# Nanobody mutants against a Lactobacillaceae DUF2513 domain-containing protein

The surface this nanobody covers on its target, a DUF2513 domain-containing protein from Lactobacillaceae, centres on a short strand and the loop that follows it, with helical patches nearby. It offers exposed backbone, acidic side chains and several aromatic and aliphatic groups. All structures and binding outcomes described here are computed, and none comes from an experiment.

Target sequence: MKLNPDCIRDILLAVEDTSSYGKIISSFELYKSKSLSNYSENEILYHVRQLAWSKMLEQTDFYLDNSFSILDLSPQGHEFLNNIRSDDNWNKTKEFSGKLGSFAISTLQSVASSVMSISIQKYLGL

Starting nanobody: EVQLVESGGGVVQPGGSLRLSCAASGFTFSNFALYWYRQAAGIERELIASIGPSGHQYYVDSVKGRFTISRDNSENTMYLQMNSLRAEDTGLYYCTAERGMRVGDPSGPRDLYWGQGTLVTVSS

Predicted complex (target, then binder):
Amino acid sequence: MKLNPDCIRDILLAVEDTSSYGKIISSFELYKSKSLSNYSENEILYHVRQLAWSKMLEQTDFYLDNSFSILDLSPQGHEFLNNIRSDDNWNKTKEFSGKLGSFAISTLQSVASSVMSISIQKYLGL
Amino acid sequence: EVQLVESGGGVVQPGGSLRLSCAASGFTFSNFALYWYRQAAGIERELIASIGPSGHQYYVDSVKGRFTISRDNSENTMYLQMNSLRAEDTGLYYCTAERGMRVGDPSGPRDLYWGQGTLVTVSS
């Protein structure tokens, strides 16, 4: 399945919104999320696996029935989400990643960090 | 030591009901996904229902609306309520417990435990 960068960001936002201290997040909570209603369960599962392997998700378990559980965003996942939360930064991140020919999570992460650095410099008048 | 012990099987008439139980010991029950499998004579063992750690339930089409899976984490027990039983429901019913595959954990094979099975016979 091809990586969908918008699905990646939407999953990170949904995990942040659903998380609470000490409670696991189930695949079924994500499948019922209105913010993920445009994605099939297979697309959500695929991108959750990609995010978990990229260390963006904390304590992620996958089960034989294709369900999963997630404890929370990792510290790295929080940092990445903060860099892509703004639609302006996100659109620039997708544009530059597309020009590089890759929507791999490592590419998105690197480009998003650079885009955020430029945004901060502009804000500070540097 | 991990143990899963099924009970509640027996002989029942078509249209009847049975409640299967699976008592678990030797692991942290609440962290496991739980399954009921069914094996009829000459057929491969098939998944029929599952219940995850969050309590979410799944059913195959052939039992949906007739069977209900549940879990009681305080009693370390899973249940299968079987209603409107049919001859084709005859078989050996197994409970299964799975500790899921944790990403980034290089440990060995996934923990997957099976009970011995309990026989359900639906006949006149």

Residues are numbered sequentially along each chain, not by an antibody scheme. In the starting model, the nanobody's CDR3 runs along the target from Gln59 to Leu64 and reaches its helical Ala52 and Trp53. CDR1 and CDR2 meet the target's Tyr63 and Asp65, and CDR2 also touches its Phe28. Each mutant is made from, and compared with, the best design so far, called the working design. Mutations are always in the nanobody.

## Arg102 to Ser

Changing Arg102 to Ser in CDR3 gives a predicted loss. The arginine lies against the target's Gln59 and Asp61 and forms a salt bridge with the latter. Serine has neither that reach nor that charge, which may explain the loss, but this mutant cannot be placed reliably enough to read its contacts.

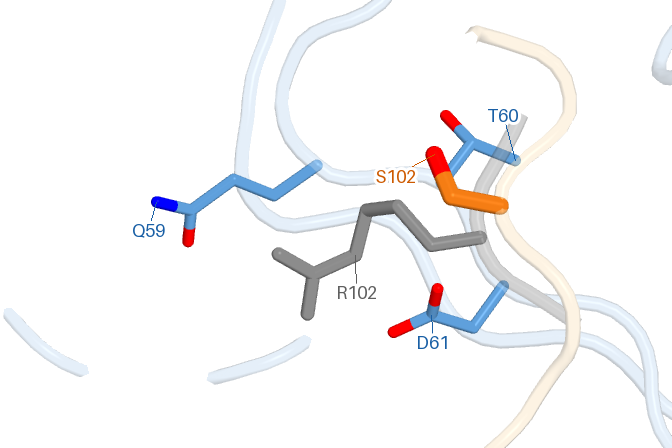
Arg102 to Ser, with the old side chain in gray, the new one in orange, and the target's Gln59, Thr60 and Asp61 in blue. Throughout, dashed lines are the polar contacts of just the one model drawn; a bond that most other predictions lack is treated as absent in the text.

## Gly108 to Tyr

Changing Gly108 to Tyr in CDR3 gives a large predicted gain. The glycine has no consistent contact with the target, and the tyrosine only grazes the target's Asp61. Nearby, the nanobody's Arg110 gains a hydrogen bond to the backbone of target Phe62. So little direct contact hardly accounts for the gain, which may come from an effect on the loop's shape. Tyr108 enters the working design.

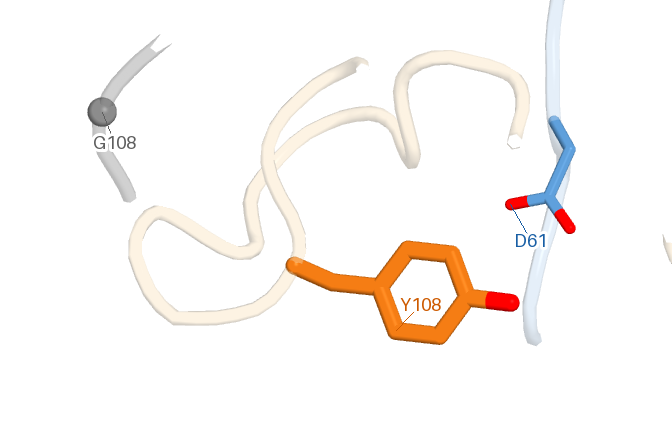
Gly108 to Tyr beside the target's Asp61, with the previous nanobody overlaid on the new pose.

## Tyr35 to Phe

With Tyr35 to Phe in CDR1, predicted binding is much weaker. Both rings rest against the target's Asp65, but the mutant loses the hydrogen bond from nanobody Arg110 to the backbone of target Phe62. The side chains differ only by a hydroxyl, so that group appears to matter, although the contacts at this position do not show why.

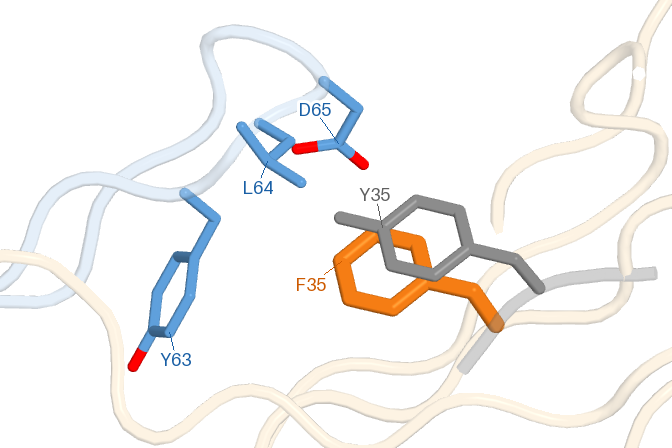
Tyr35 to Phe, shown with the target's Tyr63, Leu64 and Asp65.

## Pro53 to Phe

Pro53 to Phe in CDR2 is predicted to be neutral. Proline touches the target's Tyr63, while the larger ring extends to its Ile24, Ser26 and Ser69 as well. Covering more surface here brings no evident benefit, and the working design keeps proline.

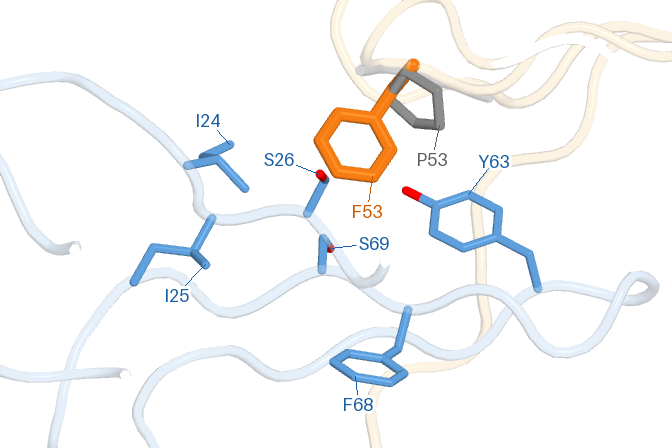
Pro53 to Phe among the target's Ile24, Ile25, Ser26, Tyr63, Phe68 and Ser69.

## Ala33 to Lys

The Ala33 to Lys mutant, altered in CDR1, ranks higher. Lysine keeps alanine's contact with the target's Tyr63 and adds a salt bridge to its Asp65 and a hydrogen bond to its Ser67. A flexible hydrocarbon stem with a charged tip plausibly suits a spot where an aromatic ring sits beside an acid. Lys33 joins Tyr108 in the working design.

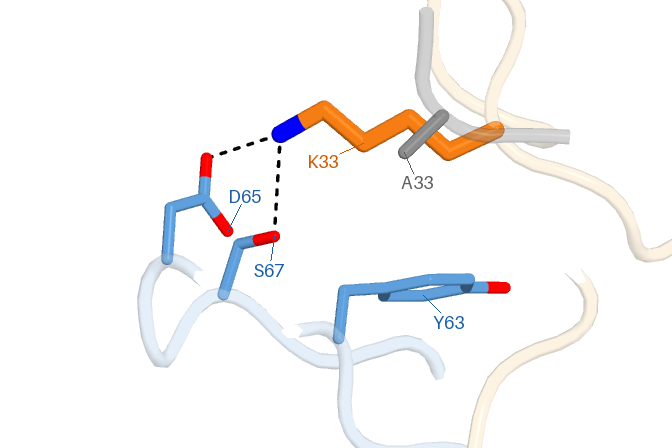
Ala33 to Lys, shown with the target's Tyr63, Asp65 and Ser67.

## Lys33 to His

Lys33 to His comes out far behind in the prediction. Histidine still touches the target's Tyr63 and hydrogen bonds to its Ser67, but the salt bridge with its Asp65 is gone. The nanobody also loses the contacts of Asn31 and Pro53 with target Tyr63 and the bond from Arg110 to target Phe62. New contacts between nanobody Tyr35 and the target's Leu64 and Asp65 do not compensate. Because histidine is mostly uncharged, the result suggests that hydrogen bonding alone is not enough here.

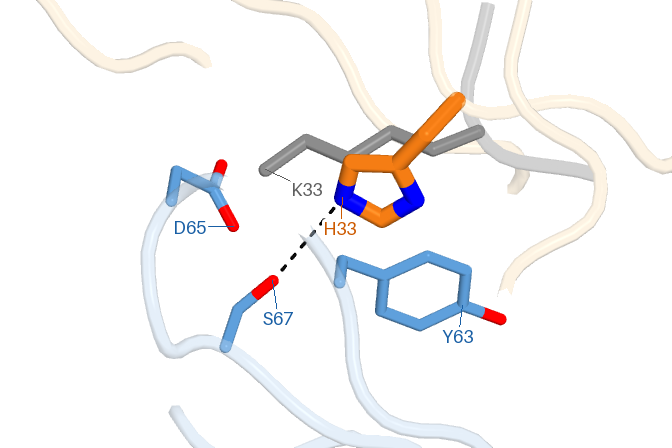
Lys33 to His beside the target's Tyr63, Asp65 and Ser67.

## Lys33 to Val

Lys33 to Val is predicted to be strongly deleterious. Valine retains the packing against the target's Tyr63 but has no polar group for its Asp65 or Ser67. The surrounding contacts change just as they do with histidine, which again points to lysine's charge and reach.

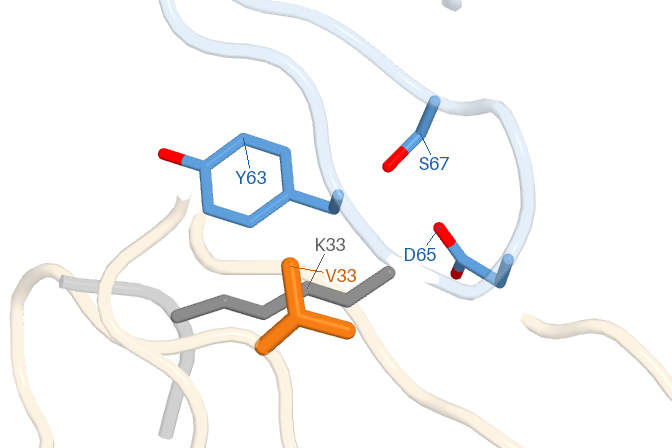
Lys33 to Val, with the target's Tyr63, Asp65 and Ser67 drawn.

## Arg102 to Ile

The Arg102 to Ile mutant ranks far lower. Isoleucine only brushes the target's Thr60 and Asp61, giving up arginine's packing and salt bridge. Hydrogen bonds also disappear between nanobody Val103 and target Thr60, and between nanobody Asn31 and target Tyr63. A branched, nonpolar side chain is a poor partner for an acid and may also disturb the backbone pairing next door.

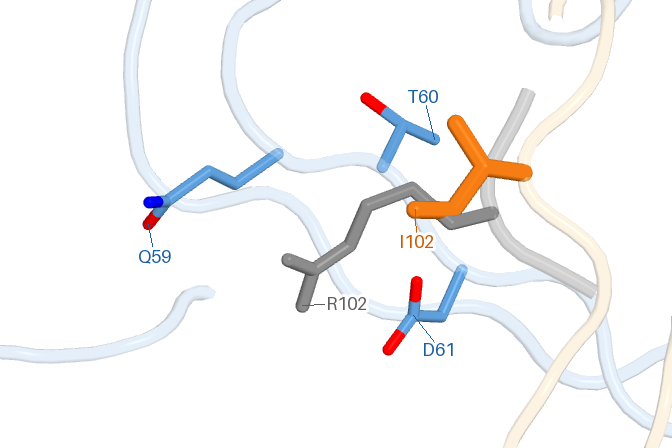
Arg102 to Ile near the target's Gln59, Thr60 and Asp61.

## Met101 to Leu

Met101 to Leu in CDR3 leaves predicted binding essentially unchanged. Either residue forms a main-chain hydrogen bond with the backbone of the target's Phe62. That bond uses no side-chain atoms, which probably explains why a similar hydrophobic residue is tolerated. Methionine stays.

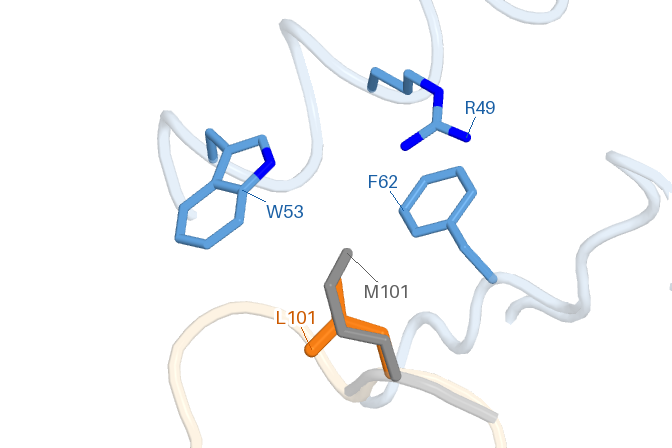
Met101 to Leu, shown with the target's Arg49, Trp53 and Phe62.

## Lys33 to Trp

Lys33 to Trp brings a large predicted loss. Tryptophan lies against the target's Tyr63 without lysine's salt bridge or hydrogen bond, and the nanobody shifts on the surface. Its Tyr35, Leu47 and Ser50 now engage target Asp65, while its Asn31 and Pro53 lose contacts with target Tyr63 and its Arg110 loses the bond to target Phe62. Bulk may cause the shift, but the missing salt bridge is a feature shared with alanine, histidine and valine.

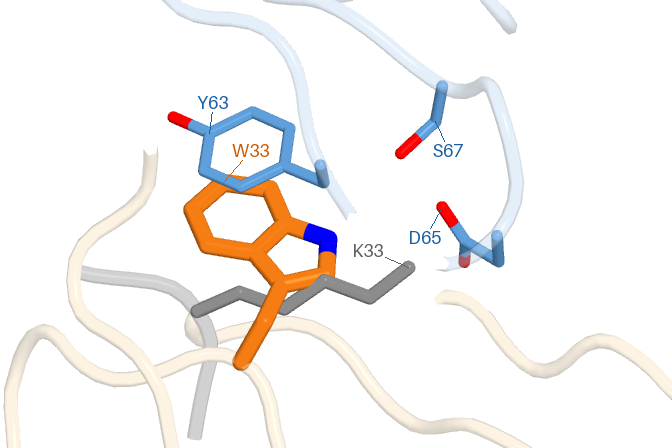
Lys33 to Trp next to the target's Tyr63, Asp65 and Ser67.

## Glu98 to Arg

After Glu98 to Arg, a charge reversal in CDR3, predicted binding is much weaker. Glutamate fits against the target's Tyr63 and Leu64 and accepts a hydrogen bond from the Leu64 backbone. Arginine keeps only the Leu64 packing. Elsewhere, nanobody Asn31 gains a hydrogen bond to target Asp61, and nanobody Arg110 loses its bond to target Phe62. Arginine's side chain is a donor, so it probably cannot fill glutamate's role.

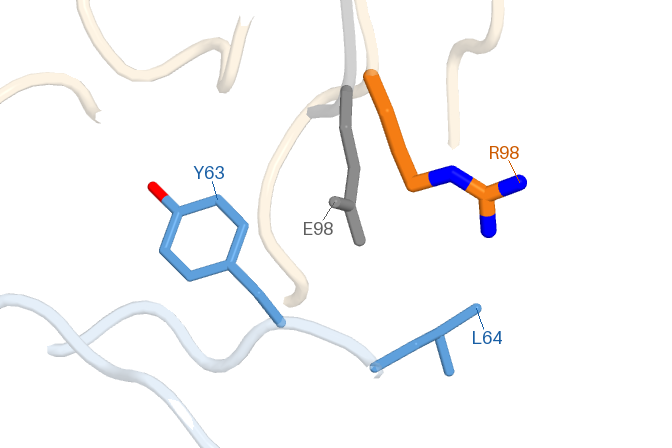
Glu98 to Arg beside the target's Tyr63 and Leu64.

## Gly100 to Ser

The Gly100 to Ser mutant, altered in CDR3, ranks far lower. Glycine makes only glancing contact with the target's Asp61, Phe62 and Tyr63. The modelled position of the mutant is too uncertain to show what serine does, so the contacts leave this loss unexplained.

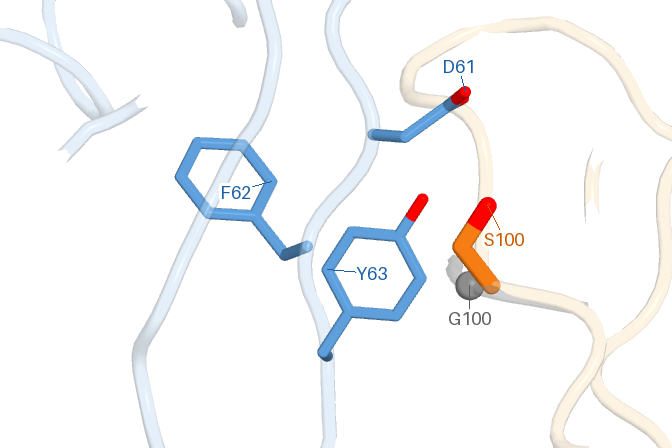
Gly100 to Ser, shown with the target's Asp61, Phe62 and Tyr63.

## Glu98 to Val

Glu98 to Val comes out behind in the prediction. Valine scarcely reaches the target's Tyr63 and loses both the packing and the hydrogen bond at its Leu64, although nanobody Tyr35 gains a hydrogen bond to target Asp65. Together with the arginine mutant, this suggests that position 98 needs an acceptor long enough to reach the target's backbone.

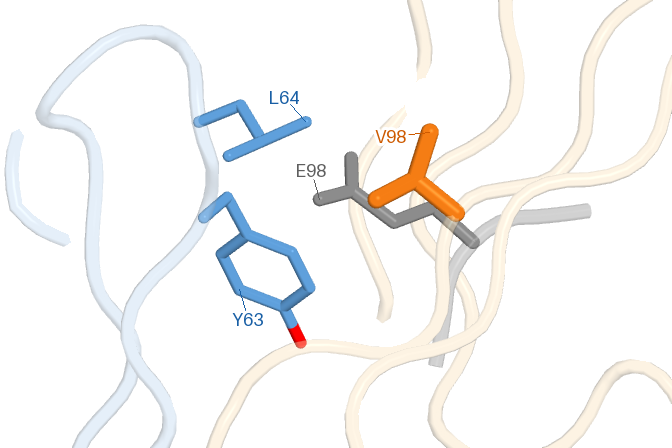
Glu98 to Val near the target's Tyr63 and Leu64.

## Gly104 to Trp

Gly104 to Trp in CDR3 ranks about level with the working design. Glycine skims the target's Trp53, whereas tryptophan settles against its Arg49 and Phe62, and nanobody Asn31 gains a hydrogen bond to target Asp61. However, the neighbouring Val103 loses its packing with the target's Ala52 and Phe62 and its backbone bond to target Thr60. The gains and losses may cancel, and glycine is retained.

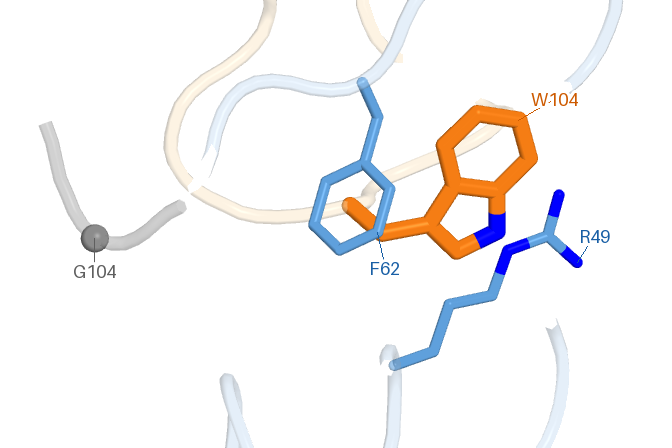
Gly104 to Trp with the target's Arg49 and Phe62, the previous nanobody being overlaid on the new pose.

## Gly100 to Pro

With Gly100 to Pro, predicted binding is stronger. Proline sits against the target's Asp61 and Tyr63, which glycine hardly reaches. Nanobody Asn31 gains a hydrogen bond to target Asp61, while nanobody Lys33 loses its bond to target Ser67. Unlike serine, proline supplies a nonpolar ring and restricts the backbone, and either property could help CDR3 fit the strand. Pro100 is carried forward with Lys33 and Tyr108.

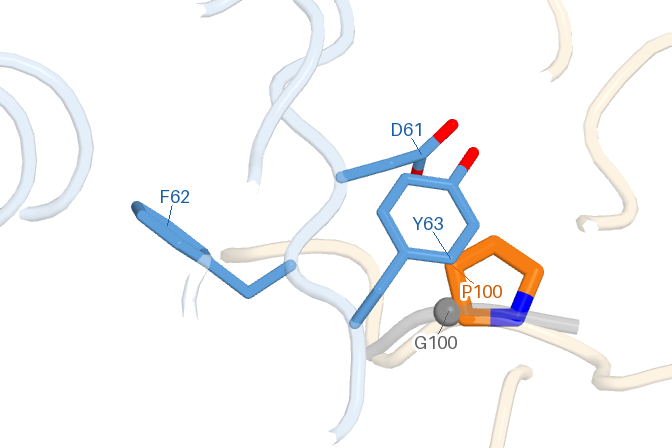
Gly100 to Pro beside the target's Asp61, Phe62 and Tyr63.

## Arg102 to Ser

Made in the current working design, Arg102 to Ser is again predicted to be deleterious. Serine hydrogen bonds to the target's Asp61, but the salt bridge and the packing along its Gln59 and Asp61 are lost. So are the hydrogen bonds from nanobody Asn31 to target Asp61 and from nanobody Val103 to target Thr60, along with the contact of nanobody Pro53 with target Ile24. A short polar group appears to be an incomplete substitute for arginine.

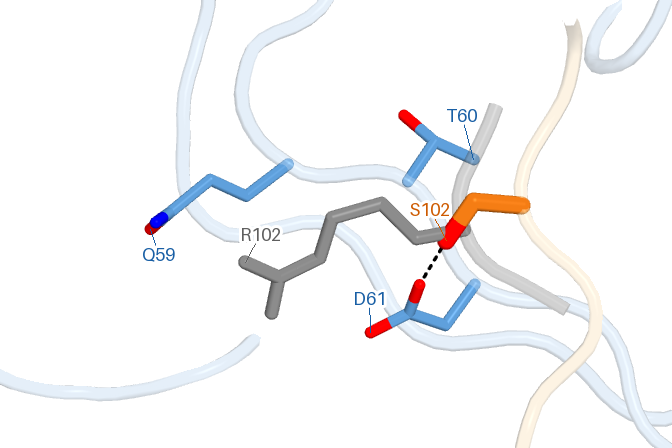
Arg102 to Ser, shown with the target's Gln59, Thr60 and Asp61.

## Pro53 to Ile

Pro53 to Ile makes no clear difference to the prediction. Isoleucine trades proline's contacts with the target's Ile24 and Tyr63 for one with its Ser69, and nanobody Met101 gains packing against target Trp53. As with phenylalanine, the position seems tolerant of another hydrophobic side chain. Proline remains.

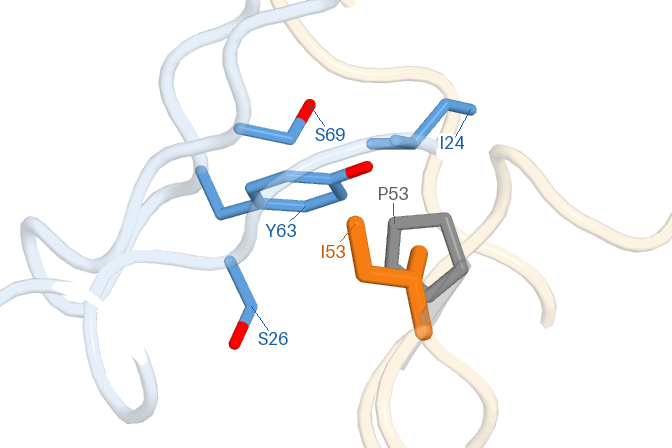
Pro53 to Ile among the target's Ile24, Ser26, Tyr63 and Ser69.

## The resulting design

The best design overall combines Ala33 to Lys, Gly100 to Pro and Gly108 to Tyr. It ranks far higher than the starting nanobody, and its interface is predicted with confidence.

Final sequence: EVQLVESGGGVVQPGGSLRLSCAASGFTFSNFKLYWYRQAAGIERELIASIGPSGHQYYVDSVKGRFTISRDNSENTMYLQMNSLRAEDTGLYYCTAERPMRVGDPSYPRDLYWGQGTLVTVSS

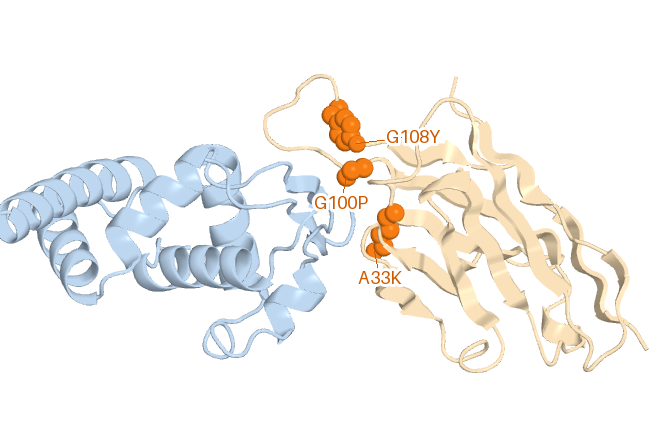
The whole final complex, with the target in pale blue, the nanobody in pale orange, and its changed side chains Lys33, Pro100 and Tyr108 as orange spheres.

## What this target wants from a binder

The predictions favor a binder that pairs its backbone with the target's strand and places a long, positive side chain at each of the acids Asp61 and Asp65. Nanobody Met101 and Val103 supply the backbone bonds, to target Phe62 and Thr60 respectively. Arg102 meets the target's Asp61, Lys33 meets its Asp65, and Glu98 accepts a hydrogen bond from its Leu64 backbone.

Packing surrounds these polar contacts. Nanobody Pro100 lies on the strand, Val103 covers the target's Ala52, Trp53 and Phe62, and the nanobody's Arg110 and Leu112 rest against target Leu64. The predictions also favor tyrosine at nanobody positions 35 and 108, for reasons the direct contacts do not settle.

The hydrophobic replacements tried at positions 53, 101 and 104 are tolerated but bring no predicted gain, even when they touch more of the target. The changes to avoid, according to the predictions, are removing the positive charge at 33 or 102, the acceptor at 98 or the hydroxyl at 35, and placing serine at 100.